Nanobody design against a DUF3253 domain-containing protein

Target, a DUF3253 domain-containing protein from leotiomyceta: MEEPRDILYSHLSNLLNTREYPKTICPSEVARALSRSDLDLLHAESWRDTMPSIRELVWAMRDAGEVEILQKGEVLENDVGLEQIKGPIRARKTQP

Starting nanobody, numbered sequentially along the chain: EVQLVESGGGLVQAGGSLRLSCVASGITEPRYNNAWYRQPPGNERDWVATIYSTYVFYADSVKGRFTVSRDNAKNTLYLQMNSLEPEDTATYYCWDSIYGIWGQGTLVTVSS

A model of the two together, with the target as the first chain:
Amino acid sequence: MEEPRDILYSHLSNLLNTREYPKTICPSEVARALSRSDLDLLHAESWRDTMPSIRELVWAMRDAGEVEILQKGEVLENDVGLEQIKGPIRARKTQP
Amino acid sequence: EVQLVESGGGLVQAGGSLRLSCVASGITEPRYNNAWYRQPPGNERDWVATIYSTYVFYADSVKGRFTVSRDNAKNTLYLQMNSLEPEDTATYYCWDSIYGIWGQGTLVTVSS
């Protein structure tokens, strides 16, 4: 683990891998799982400070085909950008 | 407004190399995630690679041949394509997943 963002990727990947398809996760579950030392490495005062970075990671993983993003139970089209959405989202690991 | 402009496409023989560039304008913080996609003639757009921070994810078909890099000072994303094959022929697009924006595309033709 060489970069602070590896912390987020590890937590997010672990949660996605353990959540049984078709169940979803909320990005805040990743943020709330961070330890004090995790937050220090990320230069975050609270778990809430990590939310923008986690959302960006989710979008990057969607582009890579590792996750799908849902809003109100519907999978978002792959051409929907992070800044184009309003309201809460959920994510789940894609099926091969 | 945010715009993405690709360049560097062209005709190359199989086994050759090309470097594509994608310049972003209208952004204030050059730390957004970017990806390369490609659309072969008559086919759907396929994911090629994504950069997130220092991590780069590659489609299996390009691993070991393509390399993504980013120059944040110039807001430029690069795709170095080596050992090109006729199957790499496509229009290559830069994608910003934060803004939901595509570039115009740059055509790469690999001849046998």
């Amino acid at each position: 683990m060489e970069e602070p963002r590896d912390i987020l990727y590890s937590h997010l990947s672990n949660l996605l891998n353990t959540r049984e398809y078709p169940k979803t996760i909320c990005p805040s579950e990743v943020a709330r799982a961070l330890s004090r030392s995790d937050l220090d490495l990320l230069h975050a005062e609270s778990w809430r400070d990590t939310m923008p970075s986690i959302r960006e990671l989710v979008w990057a993983m969607r582009d890579a085909g590792e996750v799908e993003i849902l809003q109100k139970g519907e999978v978002l089209e792959n051409d929907v950008g992070l800044e184009q959405i309003k309201g809460p989202i959920r994510a789940r690991k894609t099926q091969p | 407004e945010v715009q993405l402009v690709e360049s560097g496409g062209g005709l190359v023989q199989a086994g050759g190399s090309l470097r594509l560039s994608c310049v972003a304008s209208g952004i204030t913080e050059p730390r957004y995630n970017n990806a390369w996609y490609r659309q072969p003639p008559g086919n759907e757009r396929d994911w090629v690679a994504t950069i997130y921070s220092t991590y780069v994810f590659y489609a299996d078909s390009v691993k070991g041949r393509f390399t993504v890099s980013r120059d944040n000072a110039k807001n430029t994303l690069y795709l170095q394509m080596n050992s090109l094959e006729p199957e790499d022929t496509a229009t290559y697009y830069c994608w910003d997943s934060i803004y939901g924006i595509w570039g115009q595309g740059t055509l790469v033709t690999v001849s046998s």

All structures and effects on binding described here are computed predictions rather than measurements.

1. The first design carries p.Asn33Lys in CDR1. The binder's Asn33 hydrogen-bonds to the backbone of target Glu56 and rests against target Ala60. The mutation is expected to reduce affinity sharply, and no reliable binding pose emerges. Lysine is probably too long for a spot so close to the target helix.

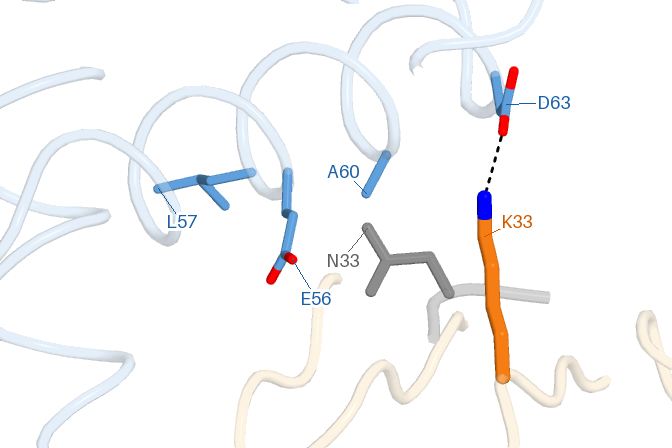
The p.Asn33Lys mutation near target Glu56, Ala60 and Asp63, with the old side chain gray, the new one orange and target residues blue. Only one of the repeated predictions is pictured each time, with dashes for its possible hydrogen bonds; some don't hold up in repeat predictions, and the text doesn't count them.

2. Again from the starting sequence, p.Arg31Leu replaces a CDR1 arginine lying near the like-charged target Arg5. This is predicted to be highly damaging. The complex cannot be modelled with confidence, a result the contacts do not explain, since removing a repulsion would ordinarily help.

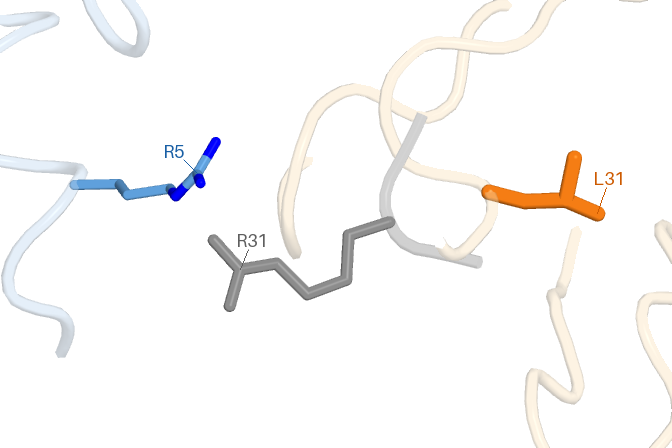
The p.Arg31Leu mutation beside target Arg5.

3. In CDR2, p.Tyr52Phe/p.Tyr55Ile changes two tyrosines. Tyr52 lies against target Arg5, Glu56, Leu57 and Ala60, and Tyr55 against target Asp6. The pair is expected to enhance affinity greatly and becomes the best design so far. Phe52 keeps target Glu56 and Leu57, while Ile55 touches target Asp6 and Tyr9. Elsewhere, binder Tyr32 meets target Arg5 and binder Tyr99 gains a backbone hydrogen bond to target Gln84, although binder Trp47 loses its bond to the target Asp63 backbone. A smaller residue at 55 may let the loop settle better, but neither mutation is tested alone.

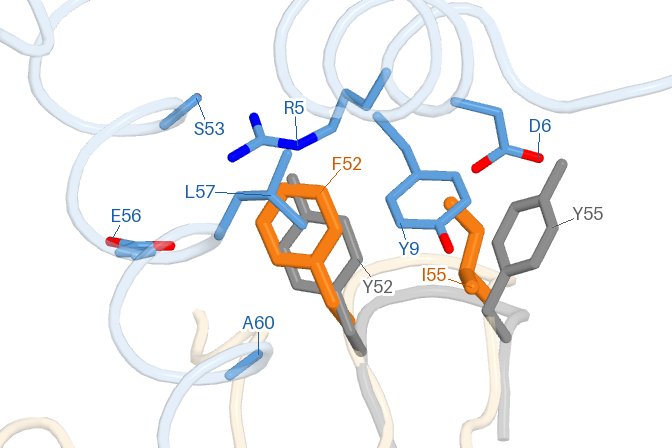
The p.Tyr52Phe/p.Tyr55Ile mutations with target Arg5, Asp6, Tyr9, Glu56 and Leu57.

4. Building on design 3, p.Tyr32Asp/p.Ala35Leu alters Tyr32, which leans on target Arg5, and Ala35, which only grazes target Asp63. Affinity is expected to fall steeply, with no dependable pose. Aspartate could pair with arginine but gives up the ring's packing surface, and leucine may be too bulky at 35.

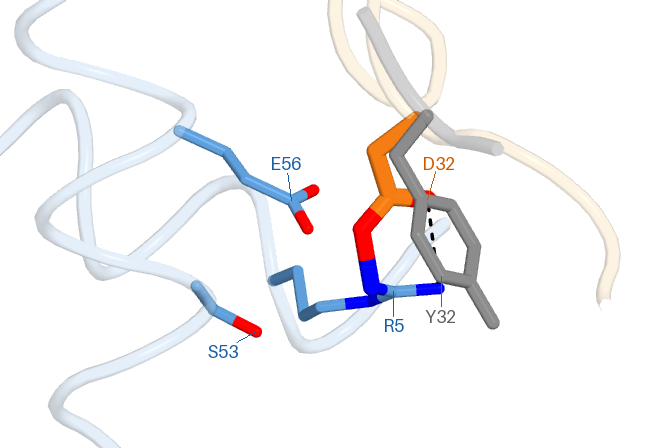
The p.Tyr32Asp mutation near target Arg5, Ser53 and Glu56.

5. The mutations p.Tyr32Ser/p.Ser97Phe involve the same tyrosine and CDR3's Ser97, which touches target Trp59 and forms a backbone-to-backbone hydrogen bond with target Leu82. The combination is predicted to be severely damaging and leaves the pose uncertain. Losing the ring at 32 could again be responsible, or phenylalanine may push CDR3 away from its backbone partner.

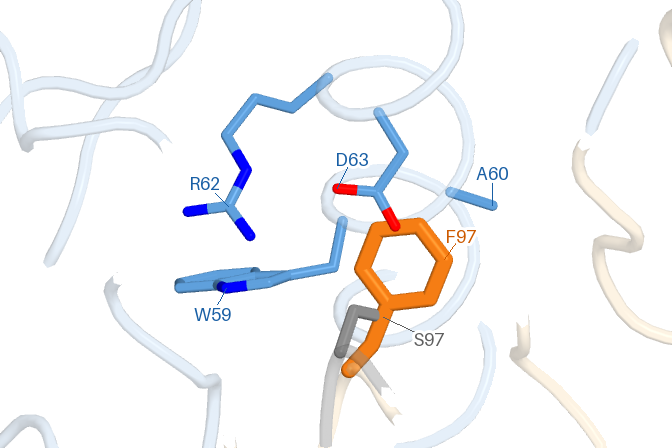
The p.Ser97Phe mutation near target Trp59, Arg62 and Asp63.

6. Next comes p.Thr54Ile/p.Gly100Asp. In CDR2, Thr54 contacts target Glu3 and hydrogen-bonds to target Asp6; in CDR3, Gly100 just brushes target Asp79, Gly81 and Gln84. A large reduction in affinity is expected, and no convincing complex forms. Isoleucine lacks the bonding hydroxyl, and the new aspartate may be repelled by target Asp79.

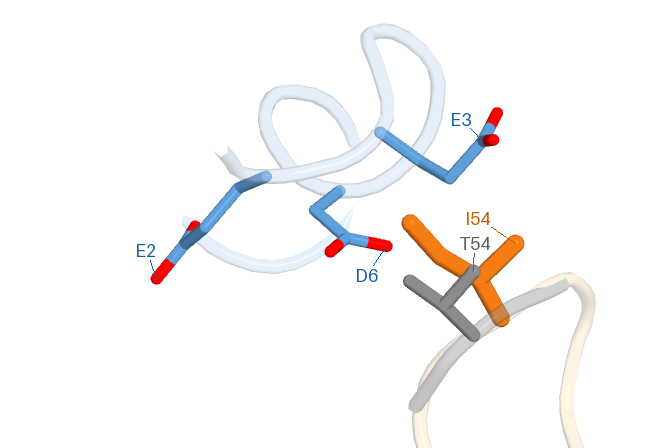
The p.Thr54Ile mutation with target Glu2, Glu3 and Asp6.

7. The single mutation p.Thr50Val changes a CDR2 residue that sits against target Ala60. It is predicted to be advantageous, making this the best design so far. Val50 covers target Ala60, Asp63 and Ala64, and binder Tyr37 gains a hydrogen bond to target Asp63 as binder Trp47 loses contact with it. Valine has threonine's shape with a methyl in place of the hydroxyl, which likely suits the nonpolar patch formed by the two alanines.

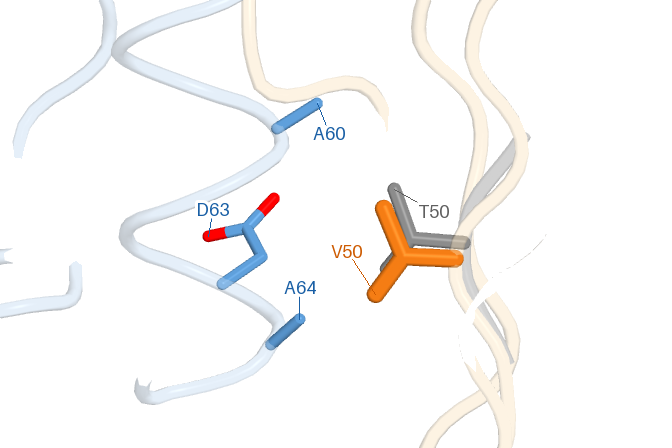
The p.Thr50Val mutation facing target Ala60, Asp63 and Ala64.

8. On design 7, p.Val50His/p.Trp95Arg replaces that valine along with CDR3's Trp95, which hydrogen-bonds to target Asp63 and lies against target Asp79. The pair is expected to reduce affinity drastically, and the binder finds no reliable placement. Histidine may crowd the alanine patch, and arginine, despite its acidic neighbours, may be a poor substitute for a rigid ring.

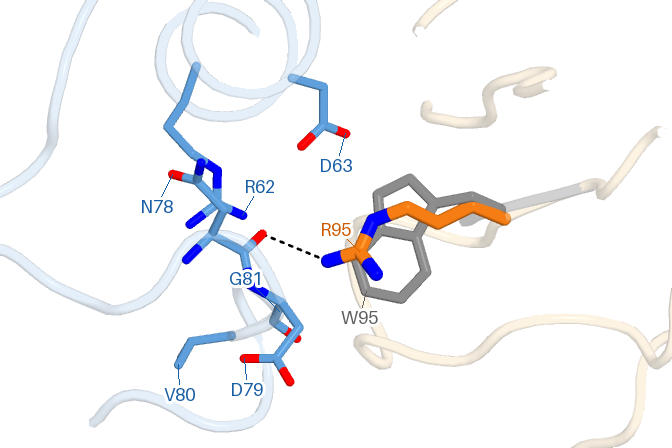
The p.Trp95Arg mutation near target Arg62, Asp63 and Asp79.

9. With p.Thr54Val/p.Ile98Ser, the changes fall on Thr54, the partner of target Glu3 and Asp6, and on CDR3's Ile98. The isoleucine packs against target Glu56 and Leu82 and makes backbone hydrogen bonds with target Leu82 and Glu83. This design is predicted to be very damaging. Val54 has no stable contact, and Ser98 keeps the backbone bonds without the packing. Binder Ile55 shifts from target Asp6 to Arg5, binder Tyr37 loses its bond to target Asp63, and binder Ser97 leaves target Trp59. Both loops appear to loosen.

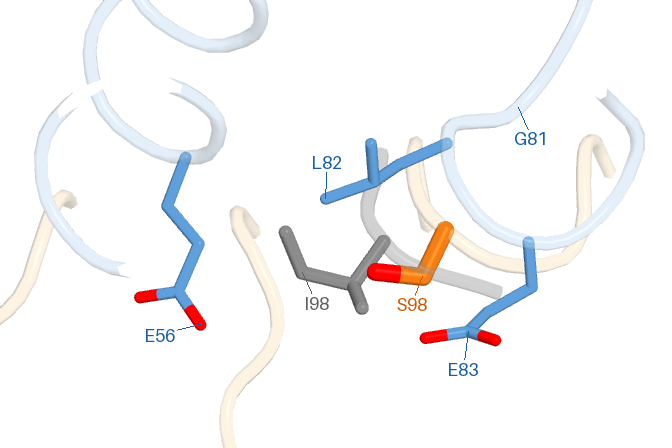
The p.Ile98Ser mutation with target Glu56, Leu82 and Glu83.

10. In p.Ser53Val/p.Thr54Ile, the threonine changes together with binder Ser53, which touches target Arg5. Affinity is expected to be much reduced. Val53 still meets target Arg5 and Ile54 still meets target Glu3, but the hydrogen bond to target Asp6 is gone. That loss is a plausible cause, though valine may contribute.

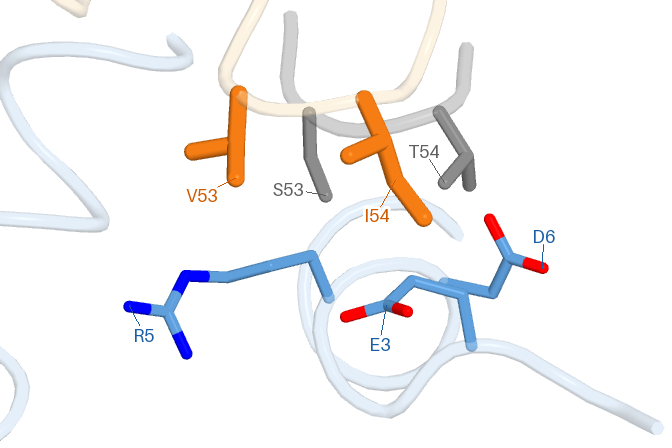
The p.Ser53Val/p.Thr54Ile mutations with target Glu3, Arg5 and Asp6.

11. The mutation p.Phe52Leu acts on a ring that, in the best design so far, contacts target Arg5, Glu56 and Leu57. It is predicted to be strongly damaging. Leu52 keeps target Arg5 and Leu57 and reaches Ala60, but loses Glu56, and binder Tyr99 no longer bonds to target Gln84. Hydrophobicity alone seems insufficient here, where a flat ring probably fits better between the target helices.

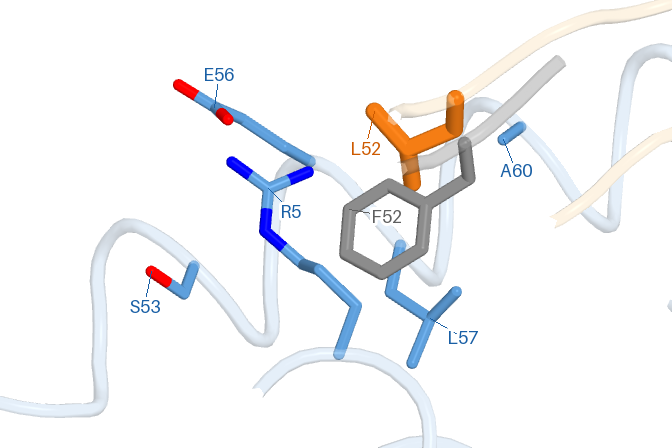
The p.Phe52Leu mutation among target Arg5, Glu56, Leu57 and Ala60.

12. Design 12 is p.Phe57Val/p.Ile98Met. Binder Phe57 spans target Tyr9, Ala64 and Glu66, while Ile98 rests on target Glu56 and Leu82. The changes are expected to reduce affinity substantially, and no trustworthy pose results. Valine likely cannot cover the same area, and flexible methionine may fit less snugly than isoleucine.

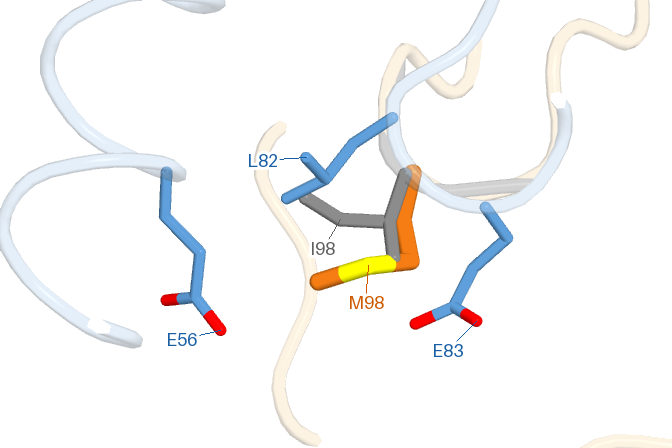
The p.Ile98Met mutation beside target Glu56, Leu82 and Glu83.

13. The pair p.Asn33Phe/p.Thr54Ser swaps two hydrogen-bonding residues, Asn33 at the backbone of target Glu56 and Thr54 at target Asp6. The predicted damage is severe, with the binding mode unresolved. Serine retains a hydroxyl, so suspicion falls more on the bulky phenylalanine, consistent with design 1, though the two are not separated.

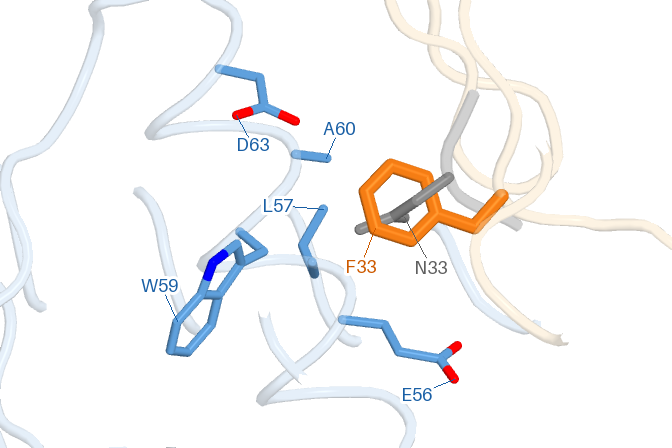
The p.Asn33Phe mutation near target Glu56, Trp59 and Ala60.

14. With p.Phe57Ala/p.Ile98Leu, the ring over target Tyr9, Ala64 and Glu66 changes again, as does the isoleucine against target Glu56 and Leu82. A major loss of affinity is expected, without a credible pose. Leucine is the milder change, so removing the ring may be the larger problem.

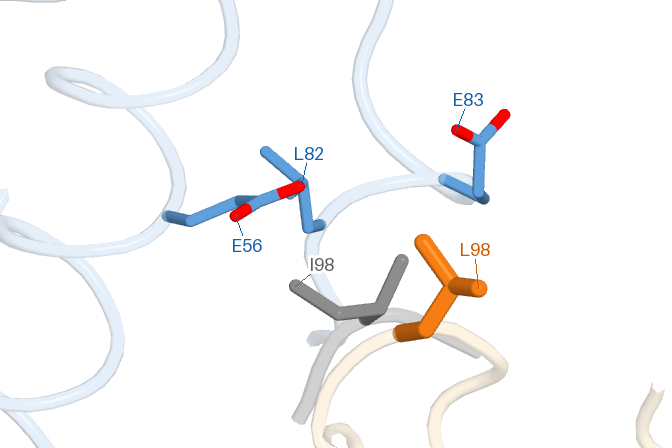
The p.Ile98Leu mutation beside target Glu56, Leu82 and Glu83.

15. The mutations p.Phe52Tyr/p.Ser53Phe restore the original residue at 52, where phenylalanine touches target Arg5, Glu56 and Leu57, and replace the serine next to target Arg5. Together they are expected to enhance affinity, giving a new best design so far. Tyr52 adds contact with target Ala60 and a hydrogen bond to the backbone of target Ser53, while binder Phe53 lies against target Arg5. Binder Thr54 switches its hydrogen bond from target Asp6 to Glu3, and binder Ile55 trades target Tyr9 for Glu3 and Arg5. The gain could come from the new hydroxyl, a ring against arginine, or both.

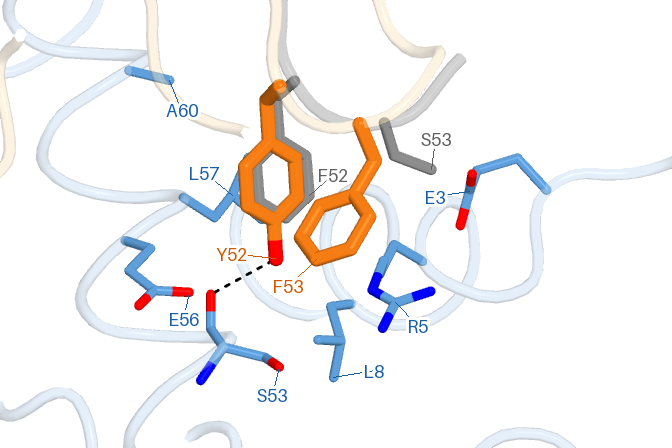
The p.Phe52Tyr/p.Ser53Phe mutations with target Arg5, Ser53, Glu56, Leu57 and Ala60.

16. Applied to design 15, p.Tyr52Asn/p.Phe57His replaces the tyrosine bridging target Arg5 and the Ser53 to Ala60 stretch, and the phenylalanine over target Tyr9, Ala64 and Glu66. This is predicted to be heavily damaging, and no reliable complex is obtained. The smaller, more polar side chains probably sacrifice packing at both sites.

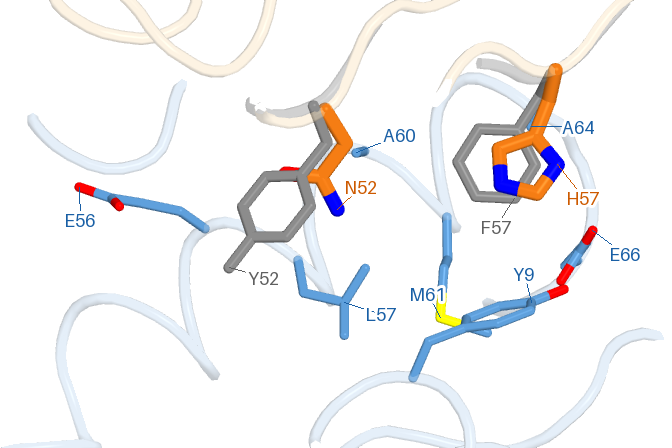
The p.Tyr52Asn/p.Phe57His mutations near target Tyr9, Glu56, Leu57, Ala60 and Ala64.

The best design overall is design 15, which differs from the start by p.Thr50Val/p.Ser53Phe/p.Tyr55Ile. Its interface is confidently modelled, and it is expected to bind far better than the starting nanobody.

Final sequence: EVQLVESGGGLVQAGGSLRLSCVASGITEPRYNNAWYRQPPGNERDWVAVIYFTIVFYADSVKGRFTVSRDNAKNTLYLQMNSLEPEDTATYYCWDSIYGIWGQGTLVTVSS

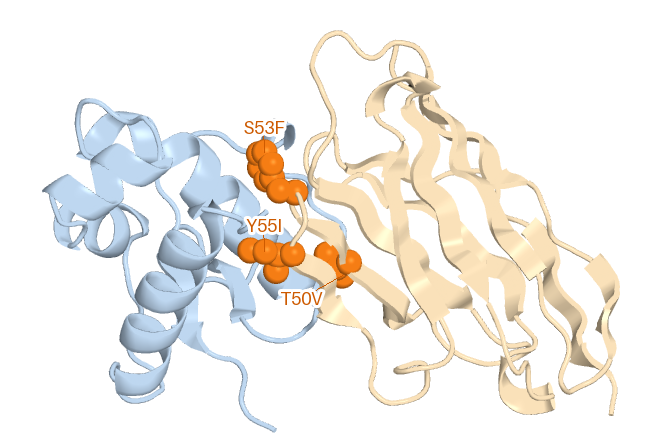
The final complex, with the target pale blue, the binder pale orange and side chains that differ from the start as orange spheres.

Against this target, the predictions favor a closely fitting CDR2. Binder position 50 suits a small nonpolar residue over target Ala60 and Ala64, and position 52 an aromatic ring between target Arg5, Glu56 and Leu57. With support only from paired mutations, they also favor binder Phe53 against target Arg5, Thr54 bonding to target Glu3 or Asp6, Ile55 beside it, and Phe57 over target Tyr9.

Elsewhere, the predictions favor keeping binder Arg31, Tyr32 and the compact, polar Asn33. Binder Tyr37 and Trp95 hydrogen-bond to target Asp63, while binder Ser97 and Ile98 pair with the backbone at target Leu82 and Glu83, with the isoleucine adding side-chain packing. The changes to avoid are shrinking the aromatic contacts, removing the hydroxyl at binder position 54, putting large side chains at 33, 50 or 97, and choosing a residue on charge alone.